# Reshaping a nanobody against an HD domain-containing protein

The starting design is a nanobody that rests all three CDR loops on a largely helical face of its target, an HD domain-containing protein. Every structure and binding effect described here comes from computational prediction, with nothing measured.

Target sequence: MCDNELIDEATGYITDLFRGNSDGHDLEHTLRVYRCAMAIASEEECDMEVVALASLLHDADDKKLFDTAENKNARFFLSSRVPDKCERIIEVINCVSYRSNKDSIPSTIEGKIVQDADRLDAIGAIGIARTFMYGGSHGRSIEDTREHFEEKLLLLKDKMNTAAAKKIASSRHEYLLSFLKELEVELS

Starting nanobody: QVQLQESGGGLVQAGGSLKLSCTASGLKIMGYEMGWFRQIARKKREFVASIFGGSIFINYLDSVKGRFIISRDDAKNTLYLQMNSLKPEDTAVYYCAARKPLFPTTKPEDYDYWGQGTQVTVSS

Computed backbone of the complex, before any changes:
Amino acid sequence: MCDNELIDEATGYITDLFRGNSDGHDLEHTLRVYRCAMAIASEEECDMEVVALASLLHDADDKKLFDTAENKNARFFLSSRVPDKCERIIEVINCVSYRSNKDSIPSTIEGKIVQDADRLDAIGAIGIARTFMYGGSHGRSIEDTREHFEEKLLLLKDKMNTAAAKKIASSRHEYLLSFLKELEVELS
Amino acid sequence: QVQLQESGGGLVQAGGSLKLSCTASGLKIMGYEMGWFRQIARKKREFVASIFGGSIFINYLDSVKGRFIISRDDAKNTLYLQMNSLKPEDTAVYYCAARKPLFPTTKPEDYDYWGQGTQVTVSS
């Protein structure tokens, strides 16, 4: 009943934010992360509102798209609407979006959930598609892309924090291995 | 143990309205994609509506769009389907269902938990 309005507002906000600054891939990623984070959260004792808003806003201040400081875009949405949770949500966003912390474990369960959801979007069928789309746009060969899978993406299964994410990652990892095996055959 | 329990079905004349409810226990509906399906005797279950999060993830069968309104009350852990402008073609057993919201779908086989169903009969 009342929770739908806040989620509607957050979704509308990030839609408007990305419309002028991206070709749609960032919104689609954000919505997949949100769906995945909420699926994981349903099996945890956590604040689901924090998980929902952090996942929806996690790229609101992405340096590739925006020239903002101190999570200004995320704070603009949060400070008037959920002032009592604003700093908790910003902390989760920073745990997920901070490149130098990619090997660190978030201190909160909500941070663990959103980090897991973000990493899961890099593996499985969608991860394969995203990786080759990126590689093609950056002059990366099929072989260099295979090396990227082995160097980075095949390791993500073992970096999951939550039980639900480990289960999803295991399934997506097996799919990725199957794909790489077939690709090796076809390239030989 | 997850249970979904529908209520609010019954007999109504064409053009009338009914509101279905589905109360969940053993799961928090806020973290699930919740759906309504219907089954006309001896036919496959047909997707009617689903809801997850905000309005971008509300979906309707084309033939009910504009007449039916799906909603939920997370505090009461209850899913609703407001059915307006009912037609004899809407006569069916209506089922509440729940799934983890990992990907969008309208297929009944992708739903993990099901209610017992409630009969809706629309007389002409």
């Amino acid at each position: 009943m009342c929770d739908n309005e806040l989620i509607d507002e957050a979704t509308g906000y990030i839609t408007d934010l990305f419309r002028g600054n991206s070709d749609g891939h960032d919104l689609e990623h954000t919505l997949r992360v949100y769906r995945c984070a909420m699926a994981i959260a349903s099996e945890e004792e956590c604040d689901m509102e924090v998980v929902a808003l952090a996942s929806l806003l996690h790229d609101a201040d992405d340096k590739k798209l925006f020239d903002t400081a101190e999570n200004k875009n995320a704070r603009f949405f949060l400070s008037s609407r959920v002032p009592d949770k604003c700093e908790r949500i910003i902390e989760v966003i920073n745990c997920v979006s901070y490149r130098s912390n990619k090997d660190s474990i978030p201190s909160t369960i909500e941070g663990k959930i959103v980090q897991d959801a973000d990493r899961l979007d890099a593996i499985g069928a969608i991860g394969i598609a995203r990786t080759f789309m990126y590689g093609g746009s950056h002059g990366r060969s099929i072989e260099d892309t295979r090396e990227h899978f082995e160097e980075k993406l095949l390791l993500l299964k073992d970096k999951m924090n939550t039980a639900a994410a480990k289960k999803i990652a295991s399934s997506r990892h097996e799919y990725l291995l199957s794909f790489l095996k077939e690709l090796e055959v076809e390239l030989s | 143990q997850v249970q979904l329990q529908e209520s609010g079905g019954g007999l109504v004349q064409a053009g009338g309205s009914l509101k279905l409810s589905c109360t969940a226990s053993g799961l928090k509906i806020m973290g699930y994609e919740m759906g309504w399906f219907r089954q006309i005797a001896r036919k496959k279950r047909e997707f009617v509506a689903s809801i997850f999060g905000g309005s971008i993830f509300i979906n309707y069968l084309d033939s009910v769009k504009g007449r039916f309104i799906i909603s939920r009350d997370d505090a009461k852990n209850t899913l609703y389907l407001q059915m307006n402008s009912l037609k004899p073609e809407d006569t069916a057993v209506y089922y509440c269902a729940a799934r983890k919201p990992l990907f969008p779908t309208t297929k009944p086989e992708d739903y993990d938990y099901w209610g017992q169903g409630t009969q809706v009969t629309v007389s002409s």

Numbering is sequential along each chain and follows no antibody scheme. The target's Arg35 is a hub: it forms a salt bridge with the nanobody's Glu33, touches Phe52 and Phe57 of CDR2, and hydrogen-bonds to the CDR3 backbone. Around it, CDR1 covers target Met38 and Met48, CDR2 reaches target Asp8, and CDR3 meets target Glu43.

## M30R + K100H

The nanobody's Met30 lies against target Met38 and Met48, and its Lys100 forms a salt bridge with target Glu43. What happens when they become arginine and histidine?

The pair is predicted to diminish binding sharply, leaving no reliable pose. A charge on the methionine patch, a lost salt bridge, or both could be responsible.

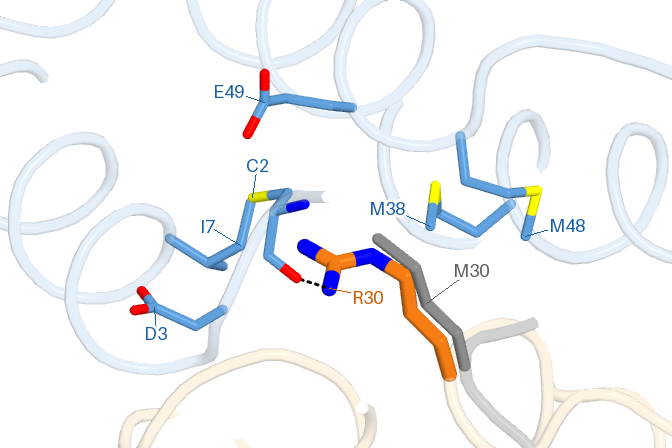
M30R near target Met38, Met48 and Glu49, with the old side chain gray, the new one orange and target residues blue. Each close-up shows one of several predicted models, with close polar atoms joined by dashes; the text goes by what most predictions agree on, which may be fewer bonds.

## F52A + F103Y

Phe52 of CDR2 spans target Tyr34, Arg35 and Met38, while Phe103 of CDR3 makes a backbone hydrogen bond to that arginine. How do alanine and tyrosine fare?

They are expected to reduce affinity greatly, and the mutant cannot be placed with confidence. Removing a central ring plausibly leaves a gap, though the tyrosine may also contribute.

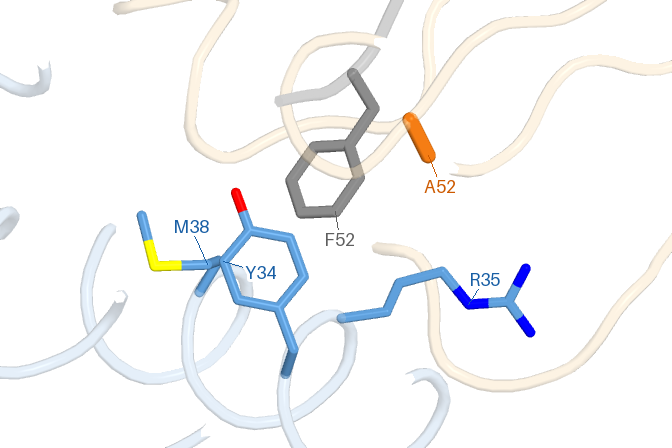
F52A beside target Tyr34, Arg35 and Met38.

## G53S + P101T

The nanobody's Gly53 grazes target Asn4, Ile7 and Tyr34. Its Pro101 touches target Ala39 and hydrogen-bonds through the backbone to target Arg35. What do serine and threonine do here?

Together they are predicted to diminish binding, and the pose becomes uncertain. Glycine and proline both have unusual backbone preferences, so either replacement might reshape a loop.

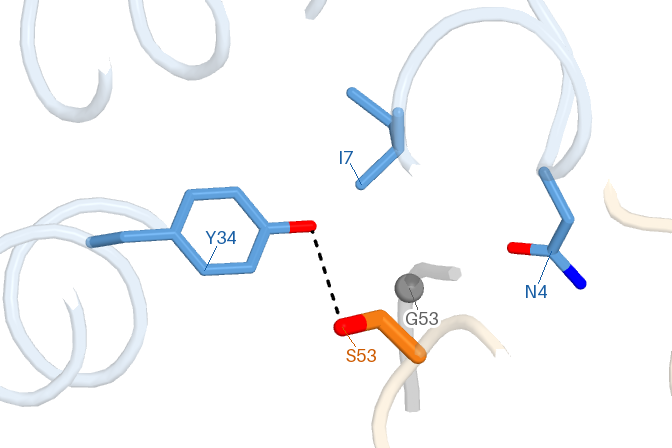
G53S with target Asn4, Ile7 and Tyr34.

## F52Y + P101L

The nanobody's Phe52 and Pro101 both contact target Arg35. What if the first gains a hydroxyl and the second becomes leucine?

A large reduction in affinity is expected, with no dependable pose. The hydroxyl may crowd the target helix, or CDR3 may need proline's rigidity.

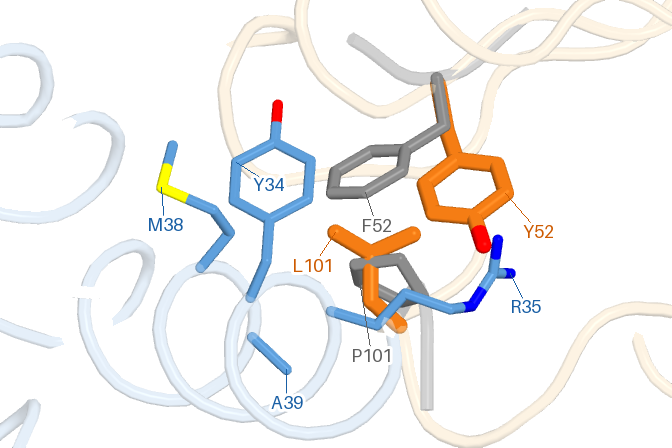
F52Y + P101L laid onto the template's pose, with target Tyr34, Arg35, Met38 and Ala39.

## S55R + I56R

In CDR2, Ser55 hydrogen-bonds to target Asp8 and Ile56 leans on target Thr11. How does this edge respond to two arginines?

The double replacement is predicted to boost binding, and the mutant becomes the template, the design on which further replacements are made. Its Arg55 keeps the backbone hydrogen bond to target Asp8 and adds packing and a salt bridge there, while its Arg56 lies along target Thr11 and Leu31. Long, positive side chains probably suit this acidic spot, although neither can be credited alone.

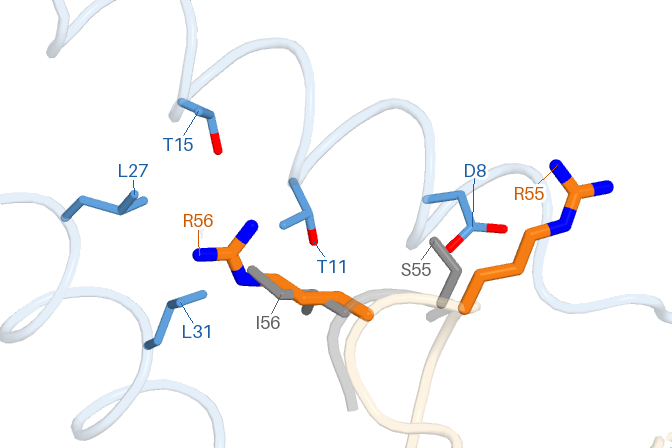
S55R + I56R near target Asp8, Thr11 and Leu31.

## K100Y

The template's Lys100 hydrogen-bonds to target Ser42 and pairs with target Glu43. What does tyrosine offer in its place?

This replacement is expected to reduce affinity. The nanobody's Tyr100 touches target Ala39 and hydrogen-bonds to target Glu43, but the salt bridge and the bond to the serine disappear. A neutral hydrogen bond seems a poor trade for the charge pair.

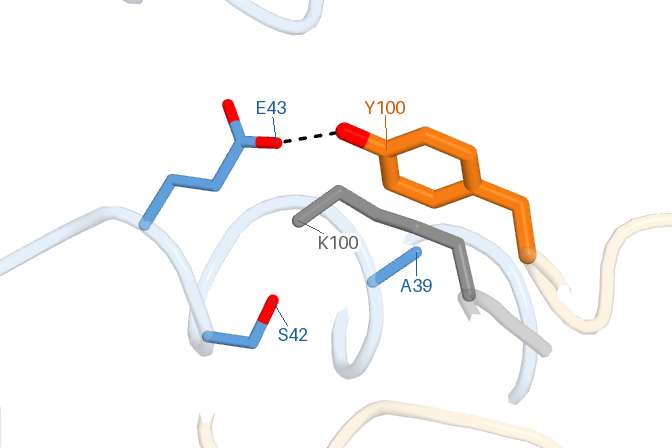
K100Y with target Ala39, Ser42 and Glu43.

## F57L

The nanobody's Phe57 rests on target Leu31, Tyr34 and Arg35. What follows from swapping its ring for leucine?

Enhanced affinity is expected, making this mutant the new template. Its Leu57 retains only target Tyr34, while its Arg56 shifts from target Leu31 toward Gly12. A smaller side chain may let CDR2 settle differently, but the contacts do not clearly explain the gain.

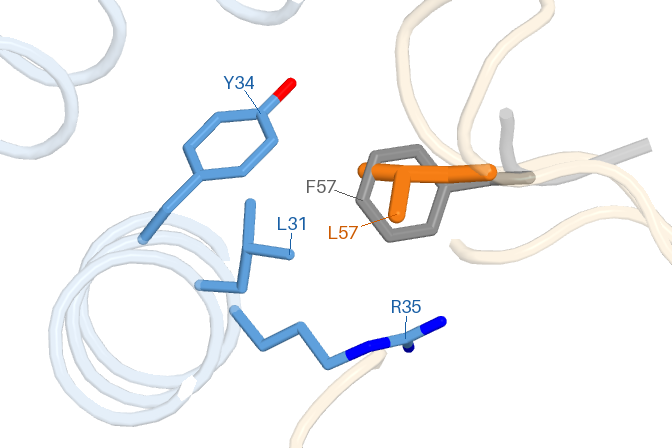
F57L beside target Leu31, Tyr34 and Arg35.

## F103L

In this template, Phe103 only brushes target Arg35. How does the same swap to leucine play out here?

It is predicted to diminish binding greatly. The leucine makes equally faint contact, and elsewhere the nanobody's Arg72 even gains a hydrogen bond to target Asn4. The contacts leave this loss unexplained.

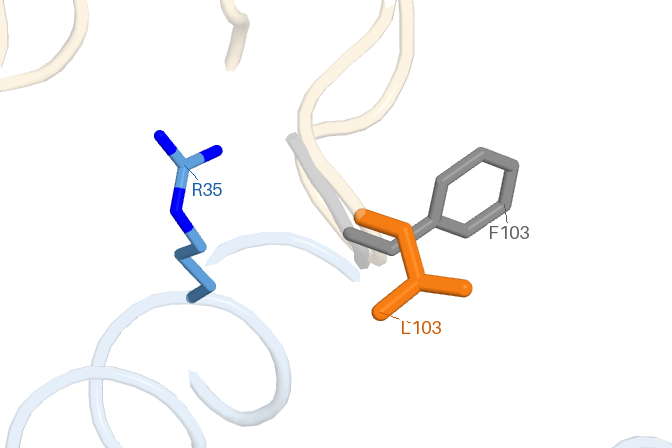
F103L next to target Arg35.

## R56K + P101I

The nanobody's Arg56 touches target Thr11 and Gly12, and its Pro101 meets target Arg35, Met38 and Ala39. What comes of lysine and isoleucine?

The prediction is sharply diminished binding, without a trustworthy pose. Every mutant lacking Pro101 has lost ground, suggesting that it shapes CDR3, but each also carries a second replacement.

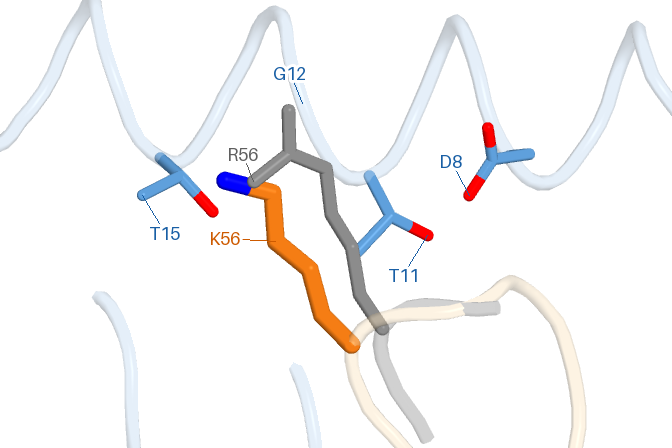
R56K near target Asp8, Thr11 and Gly12.

## I58T + R99Q

The nanobody's Ile58 has no lasting target contact, while its Arg99 sits near the similarly positive target Arg35. What changes with threonine and glutamine?

This pair is expected to enhance affinity and joins the template. Neither new residue steadily touches the target, but the nanobody's Gly53 and Asp74 gain backbone hydrogen bonds to target Asn4, while some packing elsewhere is lost. Relief of charge repulsion is a likely reason, though Thr58 may share the credit.

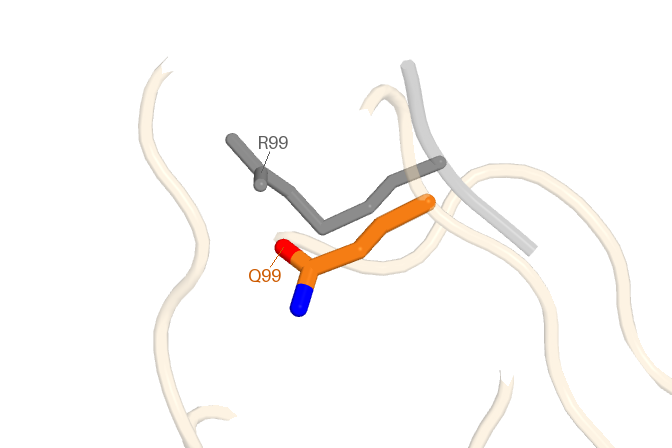
R99Q, with no target residue close enough to draw.

## F103I

The template's Phe103 now skims target Arg172. Does isoleucine make a difference?

Predicted binding is essentially unchanged, and the template keeps phenylalanine. The isoleucine has no persistent target contact. An aromatic ring therefore seems unnecessary here, and leucine's poor showing may reflect its shape or the earlier template.

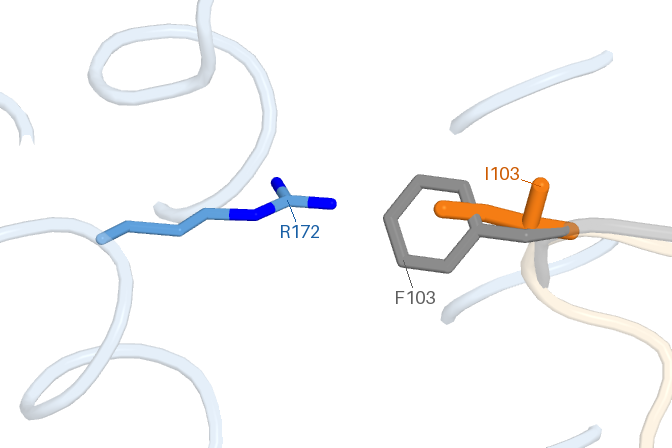
F103I near target Arg172.

## L102K

Leu102 of CDR3 nestles against target Cys36 and Ile168. What happens with lysine there?

The replacement is expected to reduce affinity severely. The lysine finds no steady partner, and the nanobody's Asp74 loses its hold on target Asn4. This nonpolar patch probably cannot compensate a charged group for leaving water.

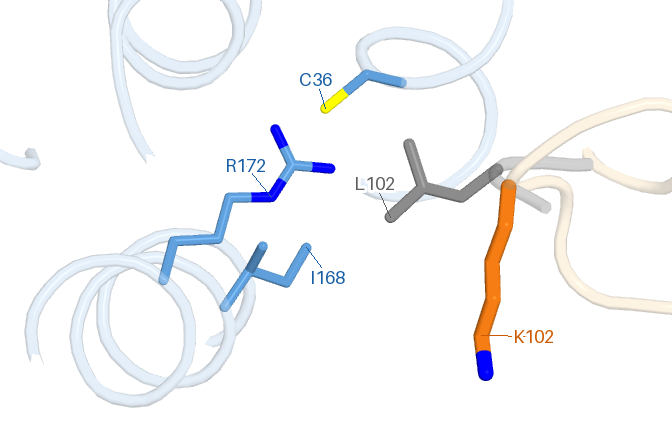
L102K with target Cys36, Ile168 and Arg172.

## G31S + E33D

The nanobody's Gly31 lightly contacts target Met38, Ala39, Ser42 and Met48, and its Glu33 pairs with target Arg35. How do serine and aspartate compare?

They are predicted to diminish binding steeply, and no convincing pose emerges. Aspartate may be too short for the salt bridge, or serine may crowd the space glycine leaves.

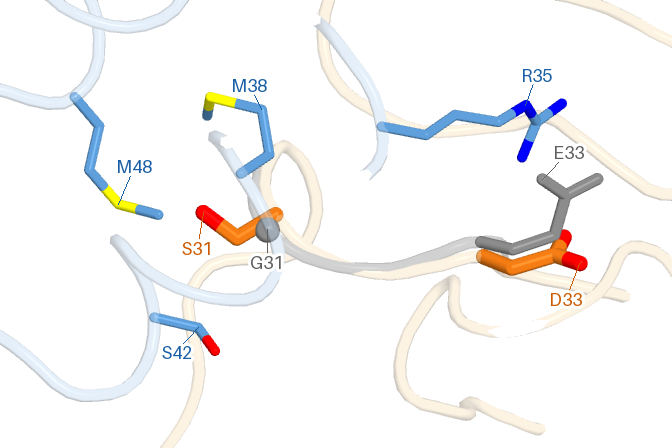
G31S + E33D laid onto the template's pose, with target Arg35, Met38, Ser42 and Met48.

## F52L

The template's Phe52 still covers target Tyr34, Arg35 and Met38. What does leucine do in its place?

Affinity is expected to hold about level, so the template stays. The leucine keeps target Tyr34 and Arg35 but loses Met38, while the nanobody picks up some packing elsewhere. Hydrophobic bulk appears to matter more than aromaticity.

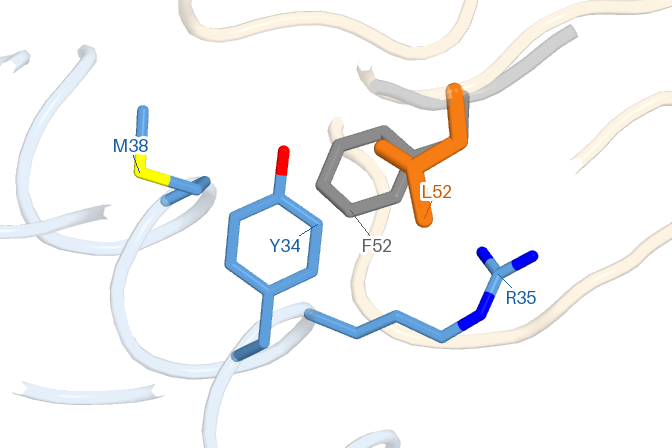
F52L beside target Tyr34, Arg35 and Met38.

## K28S + G31K

In CDR1, Lys28 lies on target Met48, and Gly31 faintly touches the surface around it. What if they become serine and lysine?

Greatly diminished binding is predicted, with the pose unresolved. Lysine may not fit where glycine sits, though lost packing at position 28 could also matter.

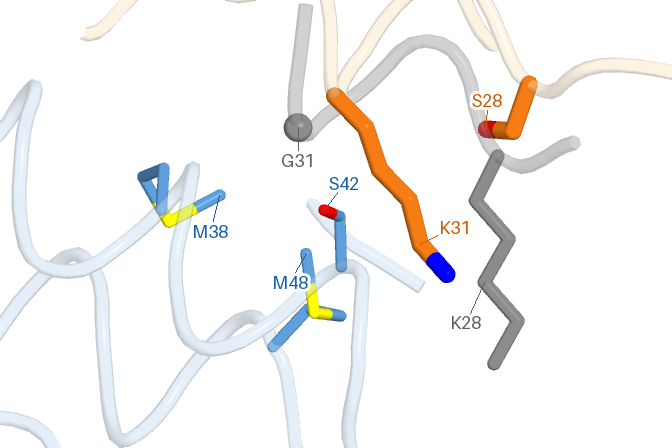
K28S + G31K near target Met38, Ser42 and Met48.

## S55R + I56R + F57L + I58T + R99Q

The best design overall carries these five replacements, which together are predicted to boost binding greatly over the start.

Final nanobody: QVQLQESGGGLVQAGGSLKLSCTASGLKIMGYEMGWFRQIARKKREFVASIFGGRRLTNYLDSVKGRFIISRDDAKNTLYLQMNSLKPEDTAVYYCAAQKPLFPTTKPEDYDYWGQGTQVTVSS

In its confidently modelled interface, Arg55 and Arg56 both form salt bridges with target Asp8, Leu57 touches target Leu31 and Tyr34, and Gly53 joins framework residues Arg72 and Asp74 around target Asn4.

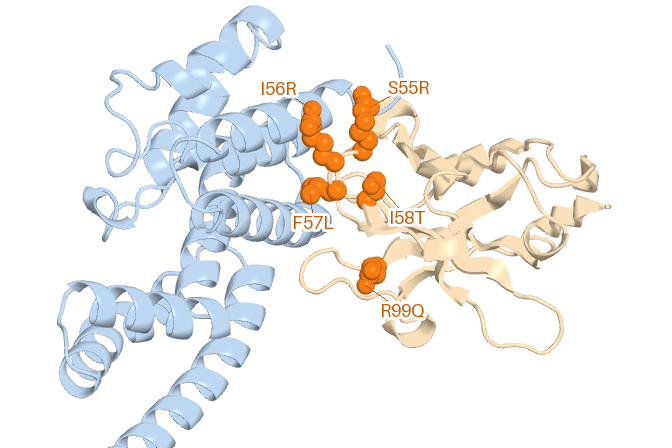
The final complex, with the target pale blue, the nanobody pale orange and side chains that differ from the start as orange spheres.

## What this target wants

The predictions favor complementary charges: arginines at nanobody positions 55 and 56 for target Asp8, lysine at 100 for target Glu43, and glutamate at 33 for target Arg35. They also favor neutral glutamine over arginine at 99, tested only alongside threonine at 58.

The nonpolar surfaces appear to want hydrophobic partners. On the nanobody, that means Met30 against the target's methionines, phenylalanine or leucine at 52, leucine at 57, and Leu102 against target Cys36 and Ile168.

The predictions argue against lysine at 102, tyrosine at 100 and leucine at 103, although isoleucine is tolerated at 103. They also suggest keeping the nanobody's Gly31, Gly53 and Pro101, with the caution that these, like Met30 and Glu33, are only ever replaced in double mutants.